# Side-chain substitutions in a minibinder for an archaeal NadR/Ttd14 AAA domain

The target is an archaeal NadR/Ttd14 AAA domain-containing protein, possibly a single domain of it.

Target sequence: MHKIPFIGAHGIRKTTYCHEIIFNLKKRGINADYLGEVARDSPFPVNEETTEHSQRWILHTQISRELEFESRNPDVLVCDRGVLDNYAYYVRAFGRNPVLDALVREHSRTYSAIFKIPVTNLDIEDDGFRSTSKSFQKEIDDIVDSLLSEFRIKYISFRNIESTLRHITSEVLGR

Starting binder: QSSSSSDTEEEEERIQRKFNRIERLYMRFLRAAQDDDDDDDSEERERLLRLILRSERSLRRDVIEYIRQQQ

Predicted starting complex, target first:
């Protein structure tokens, strides 16, 4: 099973791109499955009102759900986030934790490829409360970049669906 | 029922210990997965995996209850 997380801040169309990738992989006869964003299923507040226990639980749940997919053993598991961008939300709210640093760094080695989706100039077009959300989006994006650099984790900047599909099929699957 | 700052701190510490324990188990599991030359290591990995997944389900219940009590 190849695990391929698509990572980045919120509000960057990550879920849409994940579904487009899965759809196209399946059209090519590849057994692809989807791991949805863990926080979306959370009964807890995940934004400004979040707690350390909630964010730590999200990180744990990401890992345990990835492990549960091993029994199904698809060719590709497309993940809507990985441990590193989920950890960025923990870091933004509560700072660094040496135990979680090690966990995230070591678990990231289980990913066959990581696609990072950049924050674009296509703004989240909303009222004045949206500018605060844009600031939060940038903070997360900066932390993701910092963690990738500090942990020396190789990743690919997402450009478009076709180049992504080409990388997955050629470099990850060797087809 | 009669929640106080002391009771809340004790419950937080219990939950924290559960997080820490699962994190140690998972780090052991990752190390065992990197070294797959030994059949005893294979059985240990399977045992650790089962324990981790059970512990995560139990932790989820505890965290939900803890957060509800904070409201």
């Amino acid at each position: 099973m190849h695990k391929i997380p698509f990572i980045g801040a919120h509000g960057i169309r990550k879920t849409t791109y994940c579904h487009e990738i899965i759809f196209n992989l399946k059209k090519r006869g590849i057994n692809a499955d989807y791991l949805g964003e863990v926080a979306r299923d959370s009964p807890f507040p995940v934004n400004e009102e979040t707690t350390e226990h909630s964010q730590r639980w999200i990180l744990h749940t990401q890992i345990s759900r990835e492990l549960e997919f091993e029994s199904r053993n698809p060719d590709v598991l497309v993940c809507d986030r990985g441990v590193l961008d989920n950890y960025a939300y923990y870091v933004r709210a509560f700072g660094r934790n040496p135990v979680l640093d090690a966990l995230v760094r070591e678990h990231s080695r289980t990913y066959s490829a990581i696609f990072k989706i950049p924050v674009t100039n296509l703004d989240i077009e909303d009222d004045g409360f949206r500018s605060t959300s844009k600031s939060f989006q940038k903070e997360i994006d900066d932390i993701v970049d910092s963690l990738l650099s500090e942990f020396r984790i190789k990743y690919i900047s997402f450009r478009n669906i076709e180049s992504t599909l080409r990388h997955i099929t050629s470099e990850v699957l060797g087809r | 029922q009669s929640s106080s700052s002391s009771d809340t701190e004790e419950e937080e510490e219990r939950i924290q210990r559960k997080f820490n324990r699962i994190e140690r188990l998972y780090m052991r599991f990752l190390r065992a997965a990197q070294d797959d030359d030994d059949d005893d290591d294979s059985e240990e990995r399977e045992r650790l995996l089962r324990l981790i997944l059970r512990s995560e389900r139990s932790l989820r219940r505890d965290v939900i209850e803890y957060i509800r009590q904070q409201q």

All structures and binding outcomes here are computed predictions, with no affinity measurements behind them.

## Round 1: Arg17→Ala, Phe19→Asn, Ile64→Arg

Q: What happens when the binder takes Arg17→Ala and Phe19→Asn in helix 1, plus Ile64→Arg in helix 2?

A: Predicted affinity decreases sharply, so the starting design remains the parent sequence. Phe19 lies against target His53, Arg56, Trp57 and His60, whereas the small, polar Asn loses His53 and Trp57. Position 17 has no stable contact either way, and Arg64 keeps target Phe44 while adding Pro43. The missing ring is the likeliest cause, though this round cannot isolate it.

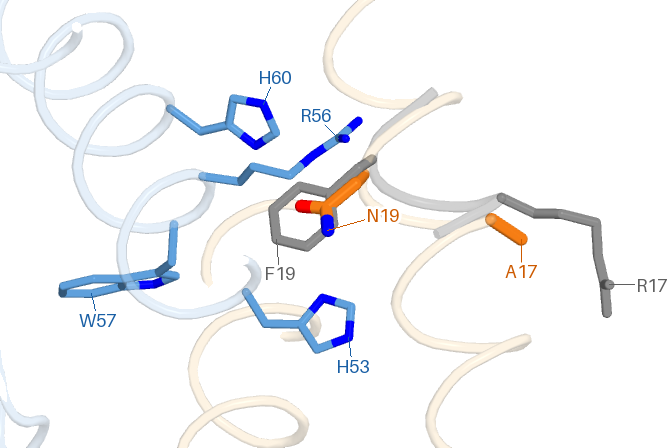
Phe19→Asn and Arg17→Ala with target His53, Arg56, Trp57 and His60; old side chains are gray, new ones orange and target residues blue. These views use one predicted model apiece and draw its polar contacts as dashes; the discussion ignores those that don't recur across predictions.

## Round 2: Phe19→Gln, Asn20→Tyr, Tyr26→Trp

Q: How does helix 1 respond to Phe19→Gln, Asn20→Tyr and Tyr26→Trp?

A: The set is predicted to be strongly deleterious and is dropped. No reliable binding arrangement emerges, so only the old contacts can guide us. Besides Phe19, it replaces Asn20, which hydrogen-bonds to target Arg56, and Tyr26, which nestles among target Ile63, Leu67, Leu103 and His107.

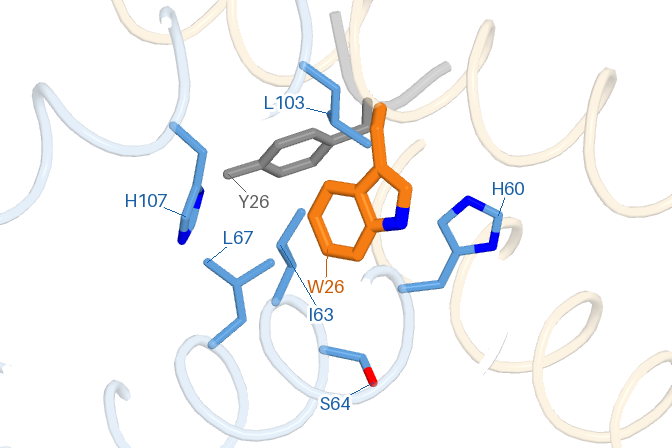
Tyr26→Trp with target His60, Ile63, Ser64, Leu67, Leu103 and His107.

## Round 3: Arg60→Thr

Q: What does shortening a helix 2 side chain through Arg60→Thr do?

A: The modelled interaction gets stronger, and Thr60 enters the parent sequence. Arg rests against target Trp57; Thr keeps that contact and adds a hydrogen bond to it. A short side chain plausibly presents its polar group with less flexibility to lose.

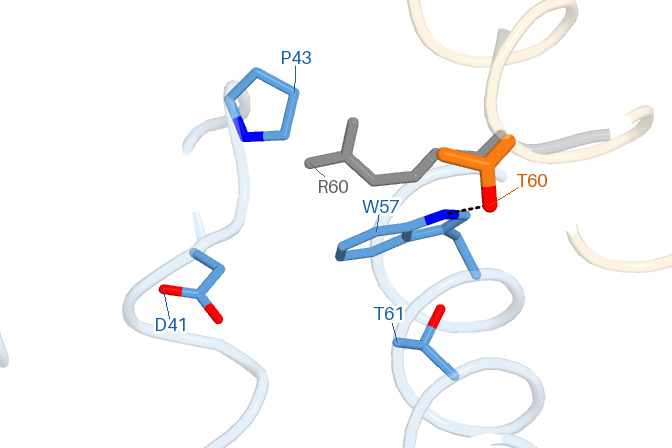
Arg60→Thr with target Asp41, Pro43, Trp57 and Thr61.

## Round 4: Gln34→Met, Glu56→Asp, Val63→Lys

Q: What about Gln34→Met in helix 1, with Glu56→Asp and Val63→Lys in helix 2?

A: Predicted affinity decreases greatly, and none is kept. The complex cannot be modelled with confidence. Gln34 only grazes the target, but Glu56 hydrogen-bonds to target His60 and Val63 meets target Phe44 and Trp57. Asp may be too short, or charged Lys may be a poor neighbour for those rings.

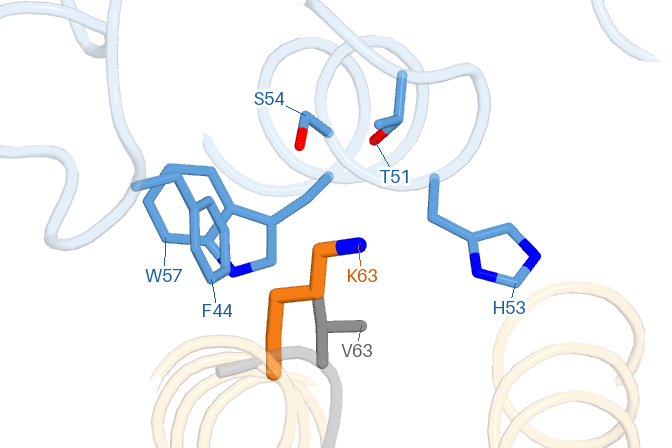
Val63→Lys with target Phe44, Thr51, His53, Ser54 and Trp57.

## Round 5: Asn20→Asp

Q: Does adding a negative charge to helix 1 with Asn20→Asp matter?

A: It is predicted to be neutral, and Asn stays. The hydrogen bond to target Arg56 becomes a salt bridge. Binder Glu23 already pairs with that arginine, so another acid may have little to add.

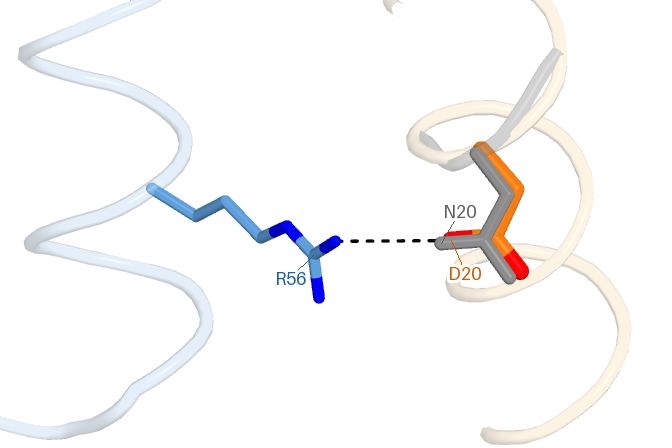
Asn20→Asp with target Arg56.

## Round 6: Leu53→Phe

Q: How does Leu53→Phe fare in helix 2?

A: Predicted affinity is about unchanged, so the parent sequence stands. Phe retains target Ser64 and Glu68 and also reaches Leu67. Meanwhile, binder Tyr26 trades its hydrogen bond to target His107 for one to the backbone of His60. Gains and losses may cancel.

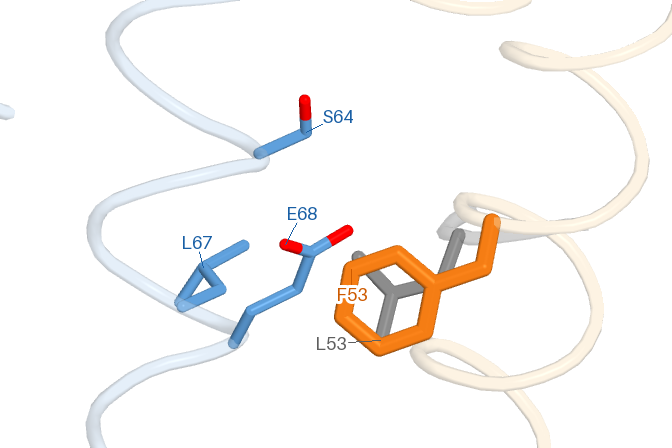
Leu53→Phe with target Ser64, Leu67 and Glu68.

## Round 7: Phe19→Asn

Q: What does Phe19→Asn do by itself?

A: The modelled interaction gets much weaker, and Phe stays. The variant has no dependable placement on the target. This substitution alone could account for round 1, and it suggests that the surface around target His53, Trp57 and His60 needs a broad nonpolar partner from helix 1.

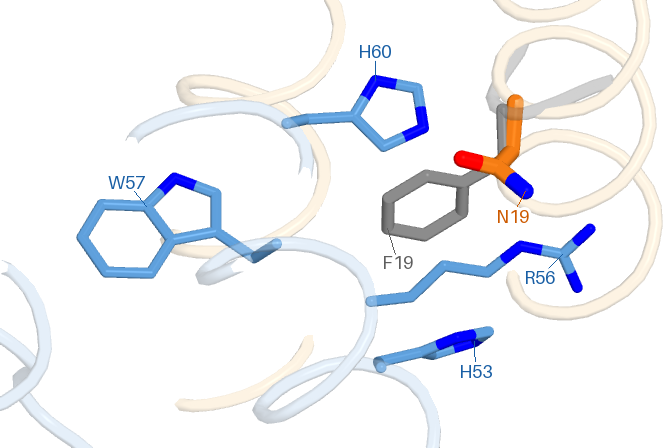
Phe19→Asn, overlaid on the parent's pose, with target His53, Arg56, Trp57 and His60.

## Round 8: Gln16→Glu, Tyr26→Leu, Met27→Glu

Q: Where do Gln16→Glu, Tyr26→Leu and Met27→Glu, all in helix 1, lead?

A: They are predicted to be highly deleterious and are discarded. Glu16 gains a salt bridge to target Arg56 and a hydrogen bond to His53. However, Leu26 keeps only target Ile63 from the tyrosine's surroundings, and Glu27 loses the methionine's contact with target Glu106, whose charge may repel it. The new polar bonds apparently cannot repay the lost packing.

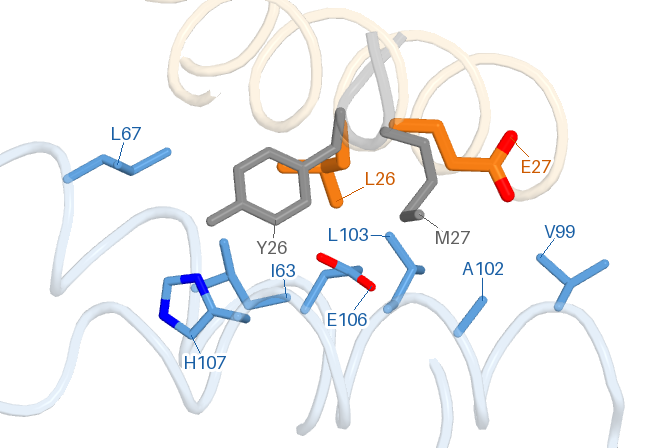
Tyr26→Leu and Met27→Glu with target Ile63, Leu67, Val99, Ala102, Leu103, Glu106 and His107.

## Round 9: Tyr26→Phe, Leu53→Phe, Glu56→His

Q: And Tyr26→Phe in helix 1, combined with Leu53→Phe and Glu56→His in helix 2?

A: Predicted affinity increases, and all three join the parent sequence. Phe26 gives up the hydrogen bond to target His107 but sits among His60, Ile63, Leu67 and Leu103, a largely nonpolar setting. Phe53 again reaches target Leu67. His56 stays against target His60 and Ser64, with its hydrogen bond now going to Thr61. Phe53 was neutral alone, which points to the other substitutions or to the combination.

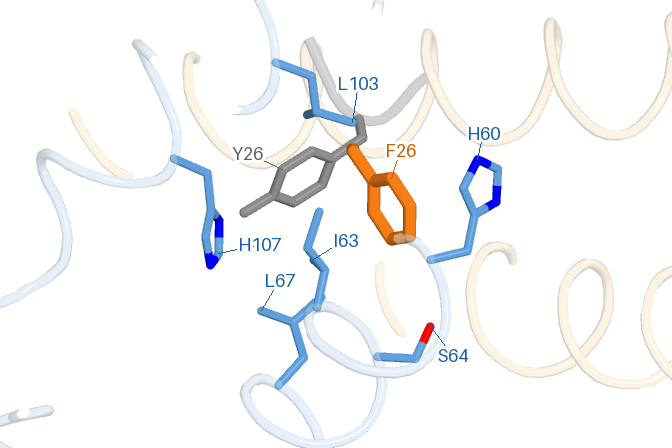
Tyr26→Phe with target His60, Ile63, Ser64, Leu67, Leu103 and His107.

## Round 10: Ile22→Thr, Glu23→Pro, Gln71→Met

Q: What follows from Ile22→Thr and Glu23→Pro in helix 1, with Gln71→Met at the binder's tail?

A: The modelled interaction weakens severely, and the set is left behind. No trustworthy complex is obtained. Ile22 and Glu23 both contact target His60, and Glu23 forms a salt bridge with Arg56, while Gln71 has no lasting contact. Proline is the natural suspect, since it removes the charge and tends to disrupt helices.

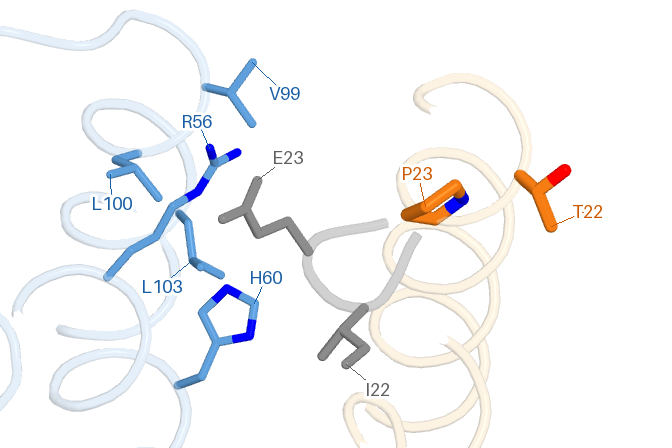
Glu23→Pro and Ile22→Thr, overlaid on the parent's pose, with target Arg56, His60, Val99, Leu100 and Leu103.

## Round 11: Ile15→Val

Q: How does trimming helix 1 by Ile15→Val turn out?

A: It is predicted to be neutral, and Ile remains. Val still leans on target His53, so the extra carbon seems dispensable.

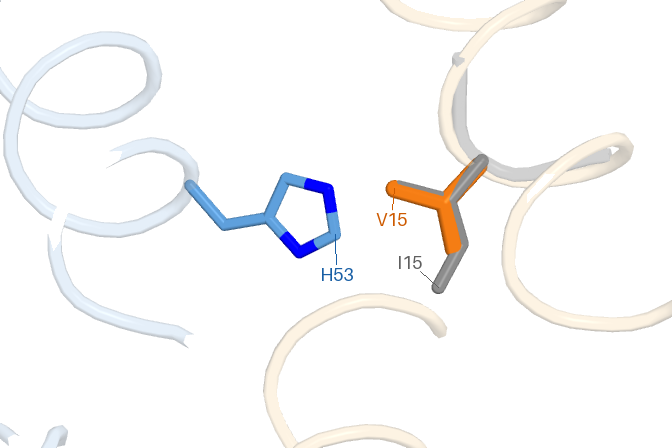
Ile15→Val with target His53.

## Round 12: Ile15→Gln

Q: What about Ile15→Gln at the same site?

A: Predicted affinity decreases, and Ile is retained. Gln merely brushes target His53, and binder Tyr66 also loses that residue. Taken with Val, this suggests that nonpolar character matters more here than exact size.

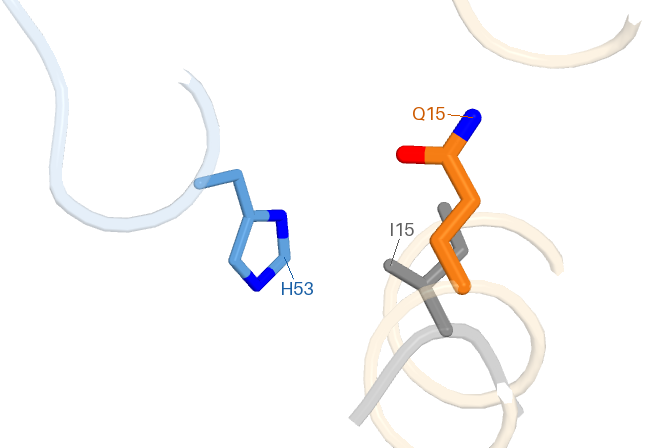
Ile15→Gln with target His53.

## Round 13: Leu49→Phe, His56→Asn, Tyr66→Leu

Q: What do Leu49→Phe, His56→Asn and Tyr66→Leu do to helix 2's binding?

A: The combination is predicted to be deleterious and is not adopted. Phe49 keeps target Leu67 and adds Glu68, but binder Phe53 loses Leu67. Asn56 preserves the hydrogen bond to target Thr61 without the histidine's packing, and Leu66 hardly reaches target His53. Losing either ring may contribute.

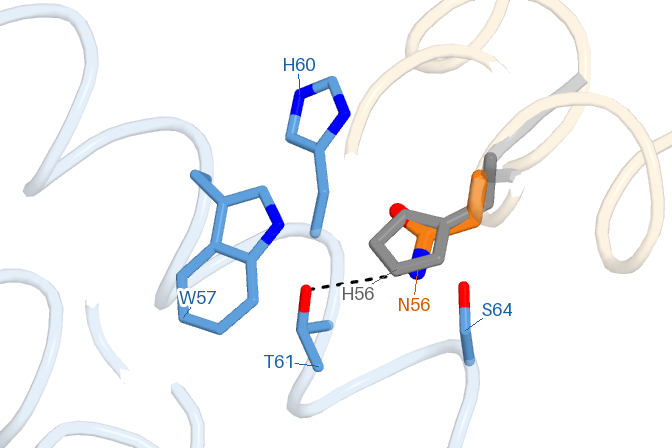
His56→Asn with target Trp57, His60, Thr61 and Ser64.

## Round 14: Glu13→Ala, Gln34→Ala, Ile64→Arg

Q: What is the effect of Glu13→Ala and Gln34→Ala in helix 1, with Ile64→Arg in helix 2?

A: The modelled interaction is about as strong as before, and the parent sequence carries on. Neither alanine replaces a persistent contact. Arg64 keeps target Pro43 but loses Phe44, suggesting some tolerance beside this target loop.

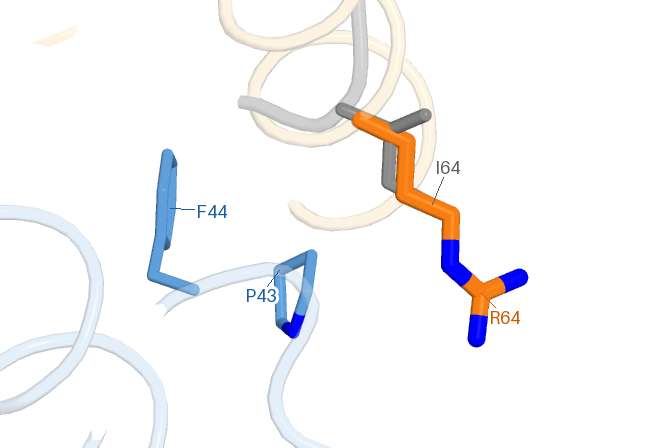
Ile64→Arg with target Pro43 and Phe44.

## Round 15: Glu12→Ser, Arg54→Ala, Val63→Ser

Q: How do Glu12→Ser in helix 1 and Arg54→Ala and Val63→Ser in helix 2 compare with the parent sequence?

A: Predicted affinity decreases steeply, and they are set aside. Ser12 preserves the hydrogen bond to target His53, and position 54 stays off the interface. Ser63 loses target Phe44, and the binder shifts, taking Phe26 away from target His60 and Ile63. As in round 4, a polar replacement for Val63 accompanies a large loss, though neither round isolates it.

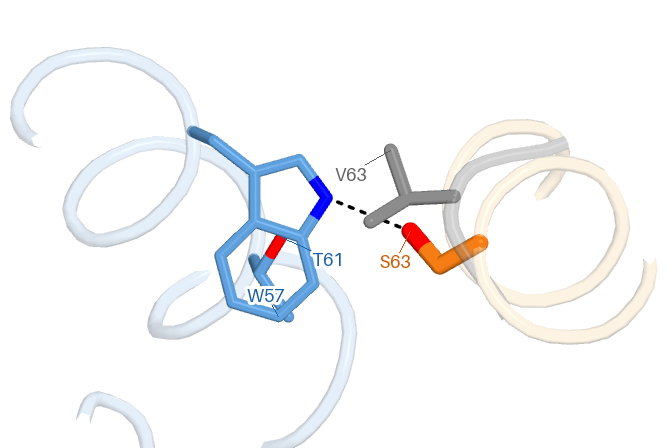
Val63→Ser, with the old binder overlaid on the new pose, beside target Trp57 and Thr61.

## Round 16: Ile67→Leu

Q: Does the shape change of Ile67→Leu in helix 2 make a difference?

A: Predicted affinity holds level, and Ile stays. Leu keeps target Phe44 and adds His53, while binder Val63 loses Phe44. Either hydrophobic isomer appears adequate.

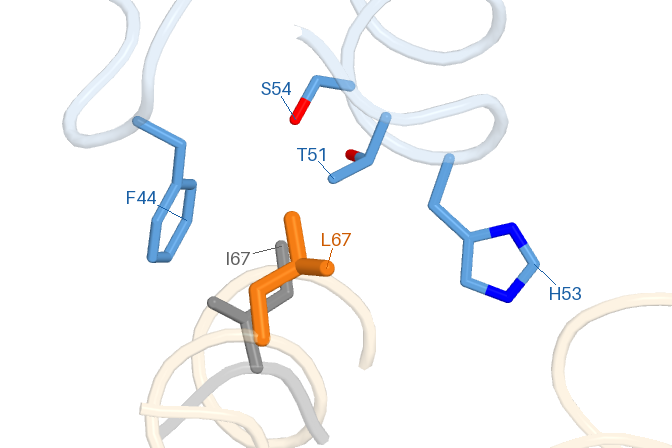
Ile67→Leu with target Phe44, Thr51, His53 and Ser54.

## Round 17: Asn20→Phe, Leu30→Ile, Phe53→Lys

Q: What comes of Asn20→Phe and Leu30→Ile in helix 1, with Phe53→Lys in helix 2?

A: The set is predicted to be neutral and is not carried forward. Phe20 exchanges the hydrogen bond to target Arg56 for contact with Val99. Ile30 keeps target Glu106 and His107, while Lys53 has no stable partner. Either these sites are permissive or their changes offset each other.

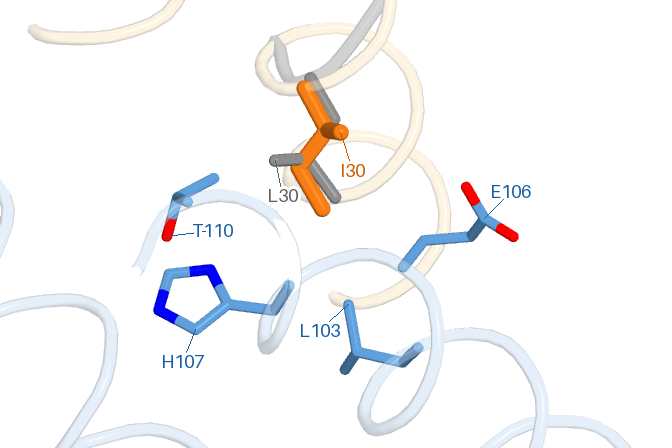
Leu30→Ile with target Leu103, Glu106, His107 and Thr110.

## The resulting design

The best design comes from round 9 and carries Tyr26→Phe, Leu53→Phe, Glu56→His and Arg60→Thr. Its interface is confidently modelled, and its predicted affinity exceeds the starting binder's.

Final sequence: QSSSSSDTEEEEERIQRKFNRIERLFMRFLRAAQDDDDDDDSEERERLLRLIFRSHRSLTRDVIEYIRQQQ

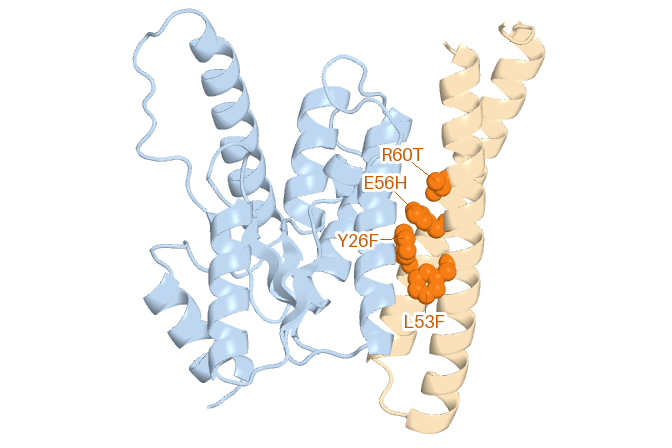
The whole final complex, with the target pale blue, the binder pale orange and side chains that differ from the start as orange spheres.

## What this target wants from a binder

The predictions favor nonpolar coverage of the target's helical face, supported by short-range hydrogen bonds. The clearest single-substitution evidence supports binder Phe19 against target His53, Trp57 and His60, Ile or Val at 15 beside target His53, and Thr60 bonding to target Trp57.

Combined substitutions suggest, less firmly, keeping binder Phe26 among target Ile63, Leu67 and Leu103, Glu23 paired with target Arg56, His56 against target His60 and Thr61, Tyr66 near target His53, and Val63 by target Phe44. Binder positions 20, 53, 64 and 67 tolerate some variation.

The predictions disfavor polar replacements at binder positions 15 and 19, and probably at 63, along with proline within helix 1 and sacrificing aromatic packing for an extra salt bridge.